Biochemist: The target is the bacterial protein MbtH: MAEQEYLVVRNDEEQFSIWAQDAPVPAGWQATGFAGSRDRCLAHIDEVWTDMRPRSLRVAMGEA

The starting binder is a nanobody: EVQLVESGGGLVQPGGSLTLSCAASGFTGEFLLMAWYRQAPGKKRELVAGILLAGGTEYMDSVKGRFTISRDNAKNSVYLQMNSLRAEDTAVYYCAALPLYAGSDLYWGQGTLVTVSS

Folding the sequences together gives this model.
């Protein structure tokens, strides 16, 4: 019952994703501090990602 | 290569309904986010609805109660059921998807035109 552990990560667009714990987080993404199984990370993202608009889309027309 | 292909757009009268579909090809993984955006001429692109892999959804206020987003993860497809259409819903609708694993930007489709006019 070994589970791959993941980190919840966020980018500068304020978008969320996951990443394997055993590798450096890709450039442009930062760990949020939440870690767990795949399903726990996905459930966490459902709770915290409440504005799905990319930041750059909001800023491109002066709405930052 | 990854491609998102939208379909289901067209001309419809106010009060009518359309179902938009978007299928991803060239990608064997999962998407964390699948979403619909729209852009009318001279306007900013705006989120219409989004759905997360675990089922969380978001809708823009003006479409709540009228539009329903859903997804079929086995087909890497996302759908938008649009009911009670209004003239202000006229726009090019874009499918967008973000892969489950970090490192990629959002993928965008080419868009499908929806025109609501009598």
């Amino acid at each position: 019952m070994a589970e791959q552990e993941y980190l919840v990560v966020r980018n500068d667009e304020e978008q969320f994703s996951i990443w394997a714990q055993d590798a450096p987080v890709p450039a442009g993404w930062q760990a949020t501090g939440f870690a767990g199984s795949r399903d726990r990370c996905l459930a966490h993202i459902d709770e915290v990602w409440t504005d799905m608009r990319p930041r750059s889309l909001r800023v491109a027309m002066g709405e930052a | 290569e990854v491609q998102l292909v939208e379909s289901g757009g067209g001309l419809v009268q106010p009060g009518g309904s359309l179902t938009l579909s978007c299928a991803a090809s060239g990608f064997t993984g999962e998407f964390l986010l699948m979403a619909w955006y729209r852009q009318a001429p001279g306007k900013k692109r705006e989120l219409v609805a989004g759905i997360l892999l675990a089922g969380g959804t978001e809708y823009m206020d003006s479409v709540k109660g009228r539009f329903t987003i859903s997804r079929d993860n086995a087909k890497n497809s996302v759908y938008l059921q649009m009911n009670s259409l209004r003239a202000e819903d006229t726009a090019v609708y874009y499918c967008a998807a973000l892969p489950l694993y970090a490192g990629s930007d959002l993928y965008w489709g080419q868009g499908t035109l929806v025109t609501v006019s009598s």

Structural biologist: All the structures and binding effects we discuss are predicted by computation, and none is measured.

Biochemist: Numbering sequentially along each chain, the first round makes Leu33Glu and Leu100Ser in the binder. What happens?

Structural biologist: Leu33 in CDR1 rests on the target's Trp49 and Met52. Leu100 in CDR3 touches target Ile18 and forms backbone hydrogen bonds with it and Ser17. The pair is predicted to be neutral, so the start remains our baseline. Glu33 keeps both contacts, while Ser100 loses the packing but keeps the bonds, suggesting that neither leucine is essential.

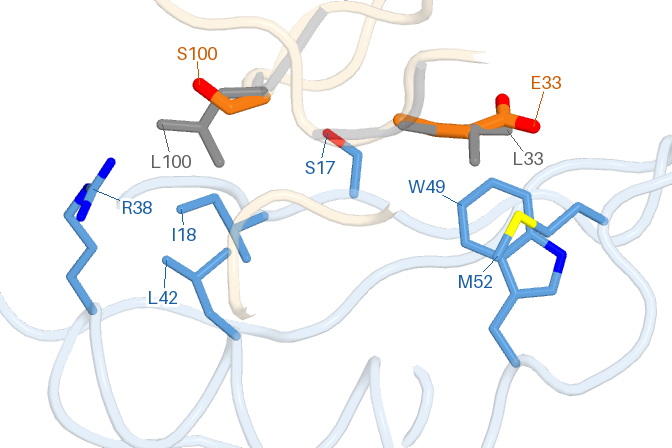
Leu33Glu and Leu100Ser, with old side chains gray, new ones orange, and target residues including Ser17, Ile18, Trp49 and Met52 blue. Here and below, any dashes link polar atoms that lie close in one sampled model; the discussion ignores those that don't recur across predictions.

Biochemist: What about Glu30Tyr with Leu52Val?

Structural biologist: Glu30 in CDR1 forms a salt bridge with target Arg38, and Leu52 in CDR2 lies against target Ile45, Asp46, Trp49 and Met52. The variant ranks far worse and cannot be placed reliably. Tyrosine removes the charge and valine shortens the hydrophobic reach, so either could be responsible.

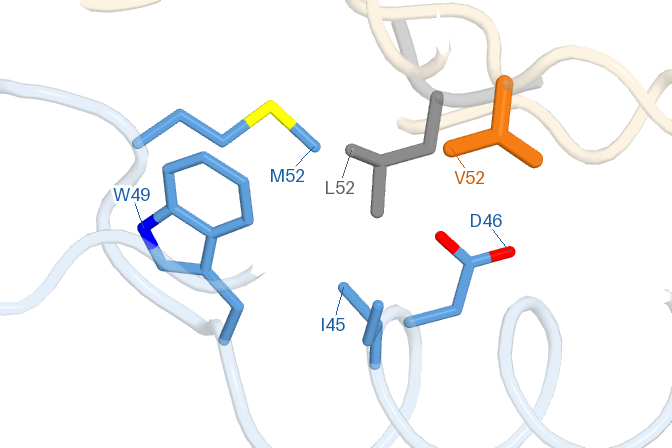
Leu52Val with target Ile45, Asp46, Trp49 and Met52.

Biochemist: And Leu52Ile with Ser104Asn?

Structural biologist: Leu52 has those four partners, while Ser104 in CDR3 only grazes target Trp29. Predicted binding is weaker. Ile52 loses target Asp46, Asn104 stays marginal, and CDR3's backbone bonds rearrange. Branching close to the backbone, shared by isoleucine and valine, may fit position 52 poorly, though neither is tested alone.

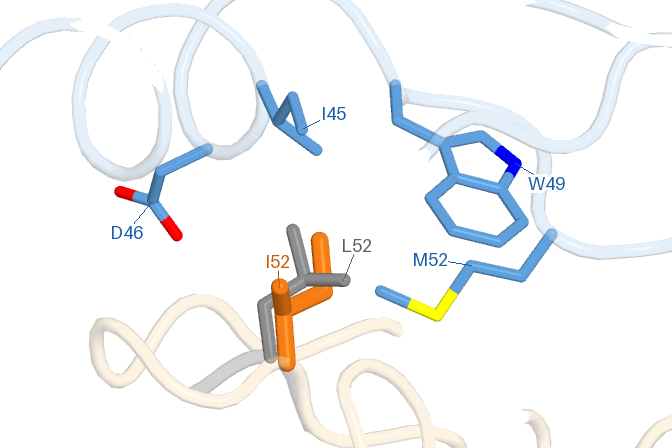
Leu52Ile with target Ile45, Asp46, Trp49 and Met52.

Biochemist: How do Ala102Ile and Gly103Asn fare in CDR3?

Structural biologist: Ala102 meets target Pro26 and Trp29, and its backbone bonds to Ser17 and Ile18. Gly103 just brushes Pro26 and Trp29. The ranking is about the same, and the baseline stays. Both new residues merely skim Trp29, and the contacts don't explain why losing alanine's interactions costs so little.

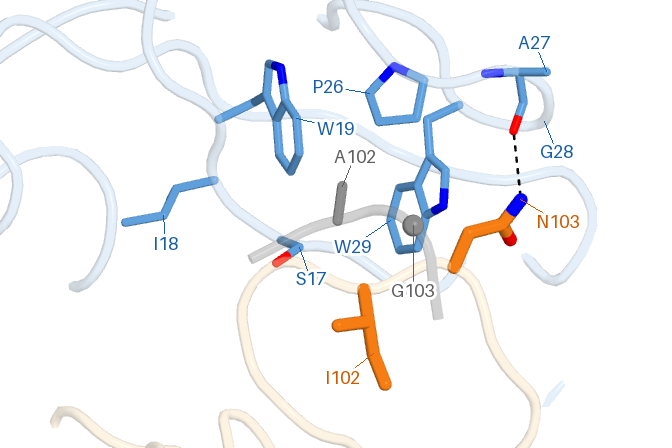
Ala102Ile and Gly103Asn with target Ser17, Ile18, Pro26 and Trp29.

Biochemist: What does Leu100Trp do alone?

Structural biologist: It replaces the leucine lying on target Ile18, and it is disfavored by the calculation. Trp100 reaches target Tyr6 and still touches Ile18, but its backbone bond to Ile18 disappears, as does binder Tyr101's packing there. The bulky ring may gain its contact at its neighbor's expense.

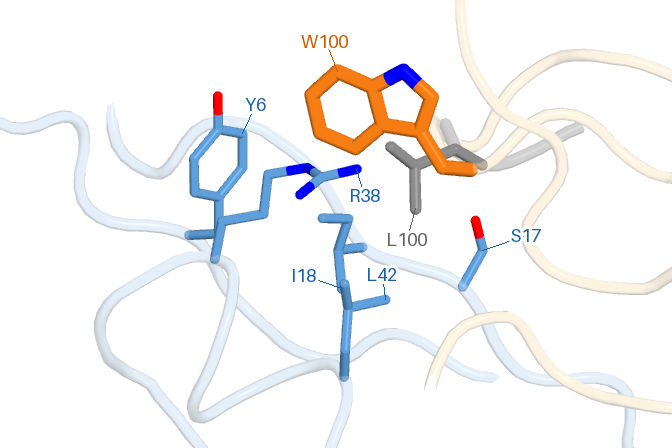
Leu100Trp with target Tyr6, Ser17 and Ile18.

Biochemist: What comes of Gly55Gln and Glu58Asp in CDR2?

Structural biologist: Gly55 hardly contacts target Asp46. Glu58 leans on target Met52 and hydrogen-bonds to its backbone, close to the like charge of Asp51. The pair is predicted to improve binding and becomes the baseline. Both positions keep their contacts, and binder Leu98 gains target Gln15, while two hydrogen bonds elsewhere vanish. The shorter acid may fit more comfortably, but the credit cannot be divided.

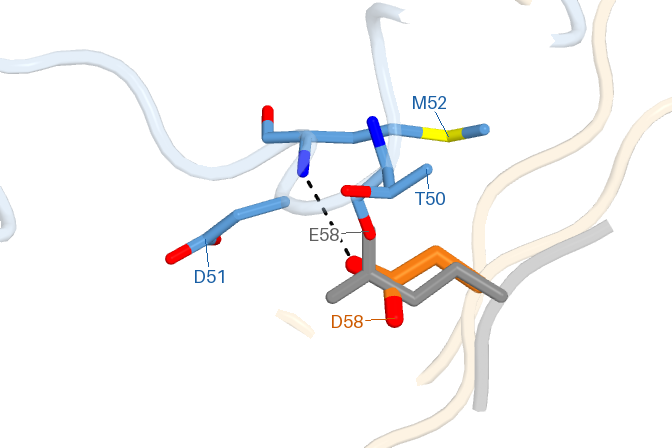
Glu58Asp with target Thr50, Asp51 and Met52.

Biochemist: From there, what about Leu33Val and Gly50Arg?

Structural biologist: Leu33 sits on target Trp49 and Met52, and Gly50 in CDR2 scarcely reaches Met52. Predicted binding is far weaker, with no dependable model of the complex. A long, charged arginine may not fit where glycine was, although valine could also give up useful packing.

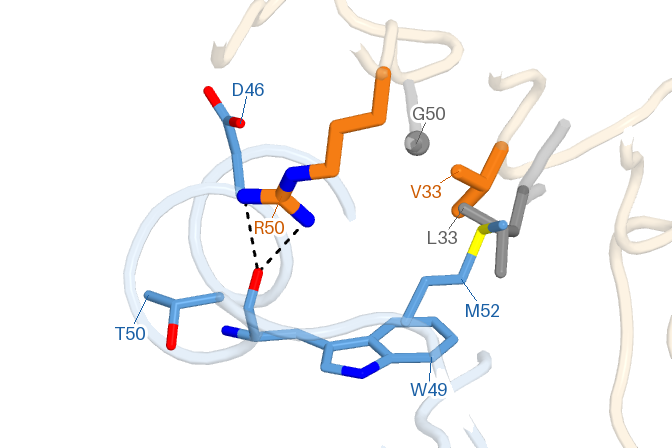
Leu33Val and Gly50Arg with target Asp46, Trp49, Thr50 and Met52.

Biochemist: And Gly50Phe with Ser104His?

Structural biologist: The old residues make only glancing contact, Gly50 with target Met52 and Ser104 with target Trp29. This ranks far worse. Phe50 now presses on Met52, but binder Asp58 loses its bond to that residue's backbone, while His104 remains peripheral. I infer that filling the space at 50 displaces a more useful interaction.

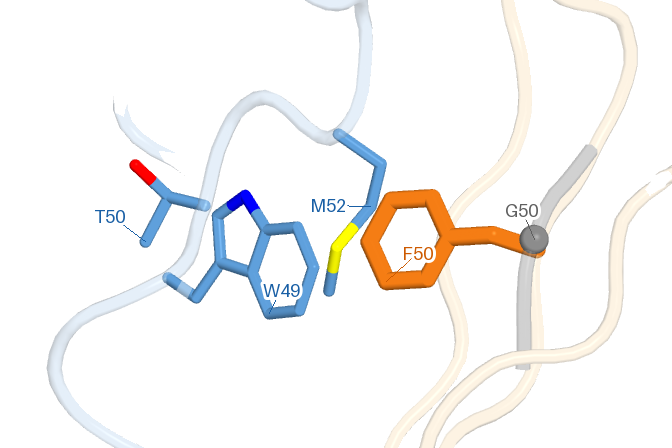
Gly50Phe with target Trp49, Thr50 and Met52.

Biochemist: How does the round with Gln55His and Asp58Gly turn out?

Structural biologist: Gln55 brushes target Asp46, while Asp58 holds target Met52 through packing and the hydrogen bond. The replacements are predicted to impair binding. His55 is just as marginal, and Gly58 nearly lets go of Met52. That grip seems worth more than relief from the negative charge of target Asp51, though histidine may contribute.

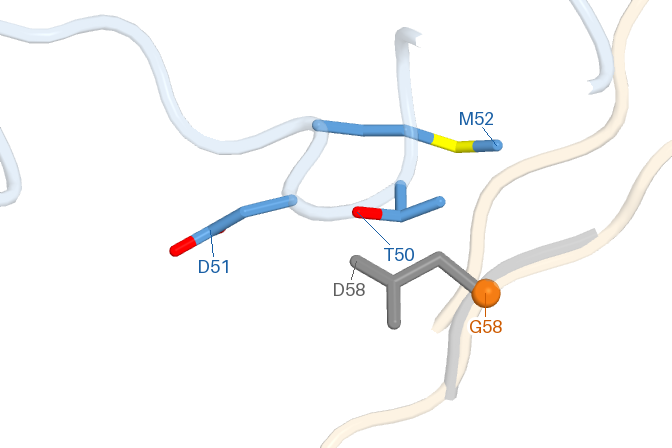
Asp58Gly with target Thr50, Asp51 and Met52.

Biochemist: What about Gln55Gly together with Ser104Phe?

Structural biologist: Both sit at the fringe, Gln55 by target Asp46 and Ser104 by target Trp29. The pair is favored by the calculation and is carried forward. The new residues touch those partners just as lightly, and binder Ala102 loses its bond to target Ser17, so the contacts don't explain the gain. The new baseline differs from the start only by Asp58 and Phe104.

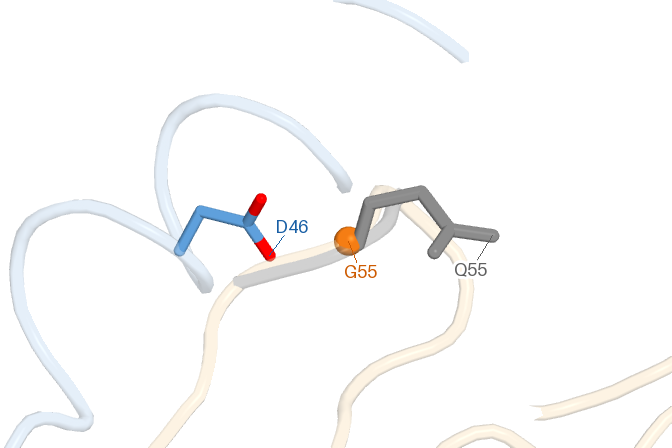
Gln55Gly with target Asp46.

Biochemist: What happens with Gly50Thr and Phe104Ser?

Structural biologist: Gly50 skims target Met52, as Phe104 does target Trp29. The variant is predicted to be strongly deleterious. Thr50 settles against Met52, and binder Asp58 loses both its packing and its hydrogen bond there. This echoes phenylalanine at 50 and suggests that even a modest side chain intrudes, although removing Phe104 may add to the loss.

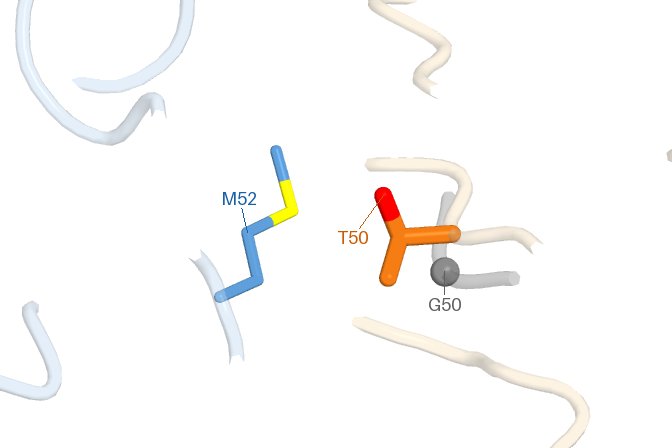
Gly50Thr with target Met52.

Biochemist: And Leu32Met by itself?

Structural biologist: In this baseline, Leu32 in CDR1 contacts target Ser17 and Trp49. Predicted binding is stronger, and Met32 joins the baseline. It keeps Ser17 and trades Trp49 for Leu42 and Ile45 on the target's helix. Its flexible, unbranched side chain probably follows that hydrophobic surface better than leucine does.

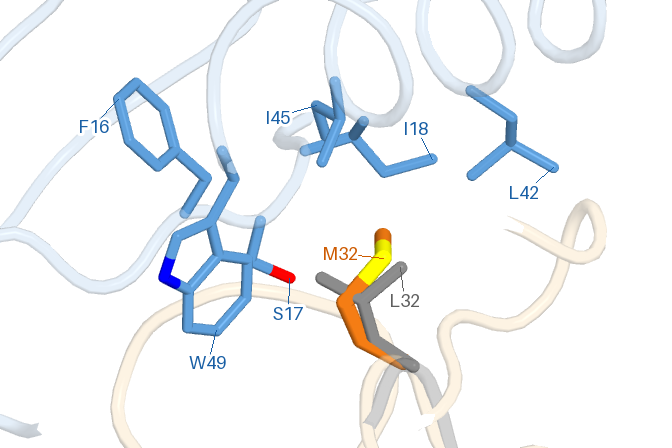
Leu32Met with target Ser17, Leu42, Ile45 and Trp49.

Biochemist: What does Tyr101Asn do?

Structural biologist: Tyr101 in CDR3 lies across the target's strand residues Tyr6, Ile18 and Trp19, with a backbone bond to Ser17. The replacement ranks worse. Asn101 retains only Trp19, presumably because a small polar amide cannot cover this aromatic and aliphatic patch as a ring can.

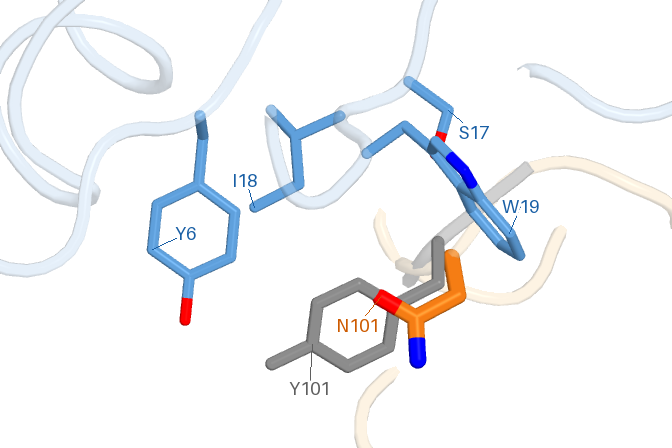
Tyr101Asn with target Tyr6, Ser17, Ile18 and Trp19.

Biochemist: How about Leu98Val and Leu106Phe, also in CDR3?

Structural biologist: Leu98 rests on target Trp49, and Leu106 lightly touches target Gln15 and Pro54. The pair is strongly disfavored by the calculation. Yet Val98 still meets Trp49, Phe106 packs against Gln15 and Pro54, and hydrogen bonds appear elsewhere, though binder Tyr101 loses its own. The contacts don't account for so large a drop, and neither replacement can be singled out.

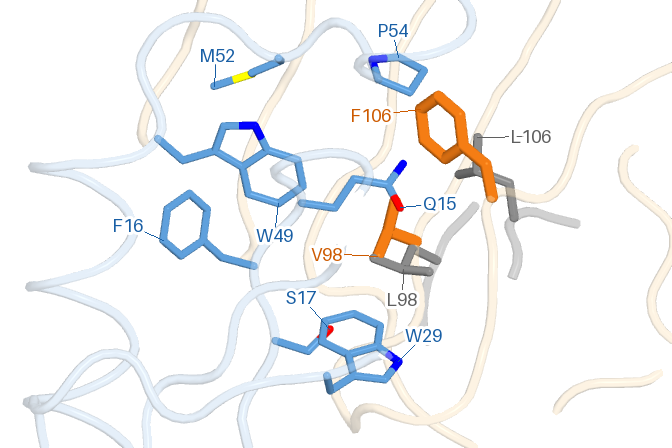
Leu98Val and Leu106Phe with target Gln15, Trp49 and Pro54.

Biochemist: What follows from Gly50Glu with Tyr101Ala?

Structural biologist: Gly50 sits at the edge of target Met52, while Tyr101 covers target Tyr6, Ile18 and Trp19. Predicted binding is much weaker, and the binder's placement is too uncertain to read contacts from. Crowding at 50 and loss of the ring at 101 are both plausible, given the earlier rounds.

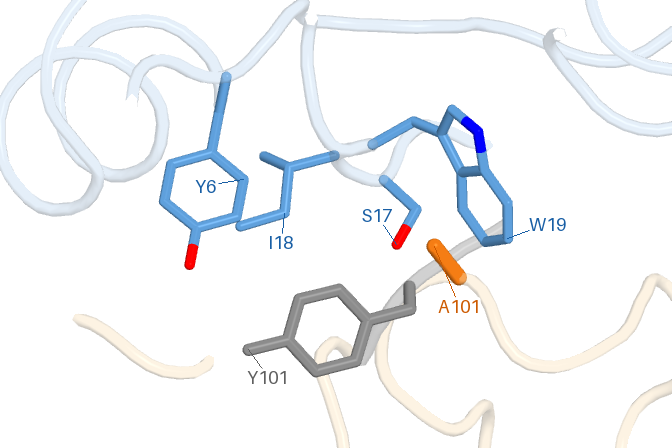
Tyr101Ala, laid onto the baseline's pose, with target Tyr6, Ser17, Ile18 and Trp19.

Biochemist: And Leu100Ser with Leu106Asn?

Structural biologist: Here Leu100 leans on target Ile18, and Leu106 grazes target Gln15 and Pro54. The ranking is essentially unchanged, so the baseline stays. Ser100 makes backbone bonds to target Ser17 and Ile18, and Asn106 bonds to Gln15, while binder Tyr101 loses target Trp19. Polar gains may offset the lost packing.

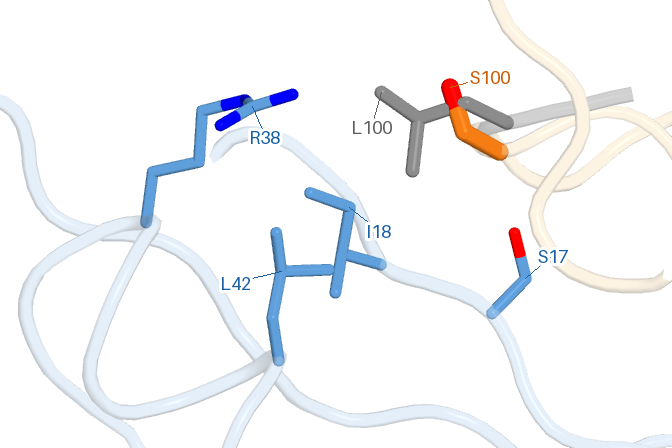
Leu100Ser with target Ser17, Ile18, Arg38 and Leu42.

Biochemist: What about Asp58Glu and Ala102Gly?

Structural biologist: Asp58 holds target Met52. Ala102 nestles against target Trp19, Pro26 and Trp29 and pairs its backbone with that of Ile18. The combination is predicted to impair binding. Glu58 keeps the same contacts, whereas Gly102 has no stable ones. Glycine may loosen the loop, but isoleucine lost contacts there in a neutral round, so the longer acid could also be responsible.

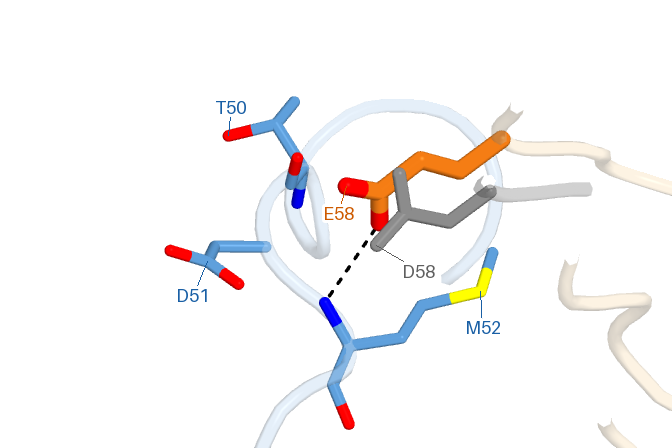
Asp58Glu with target Thr50, Asp51 and Met52.

Biochemist: Which design ranks best overall?

Structural biologist: The one carrying Leu32Met, Glu58Asp and Ser104Phe. It ranks far better than the start, and its interface is confidently predicted: EVQLVESGGGLVQPGGSLTLSCAASGFTGEFMLMAWYRQAPGKKRELVAGILLAGGTDYMDSVKGRFTISRDNAKNSVYLQMNSLRAEDTAVYYCAALPLYAGFDLYWGQGTLVTVSS

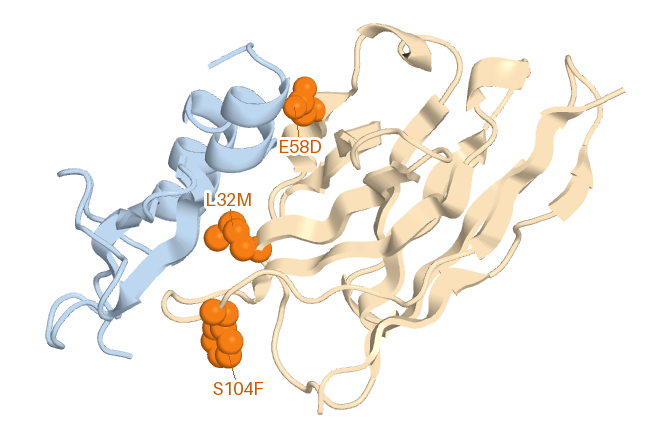
The whole final complex, with the target pale blue, the binder pale orange, and side chains that differ from the start as orange spheres.

Biochemist: So what does this target want from a binder?

Structural biologist: The predictions favor hydrophobic cover for the target's Leu42, Ile45, Trp49 and Met52. Binder Met32 has the most direct support, with Leu52 and Leu98 alongside it. They also favor the aromatic Tyr101 across target Tyr6, Ile18 and Trp19, with CDR3's backbone bonding to that strand surface. Beside target Met52, the preferred arrangement is glycine at binder position 50 and a hydrogen-bonding side chain, probably aspartate, at 58. Binder Glu30 supplies the countercharge to target Arg38, though its contribution is never isolated. Phe104 belongs to the best binder without an evident structural reason, and position 100 appears to tolerate serine.

The predictions argue against tryptophan at 100 and a small residue at 101. From paired replacements, they also caution against valine or isoleucine at 52, glycine at 58, and Val98 combined with Phe106. The most consistent warning is at binder position 50, where every variant with a side chain ranks far worse, even when it adds contact with the target.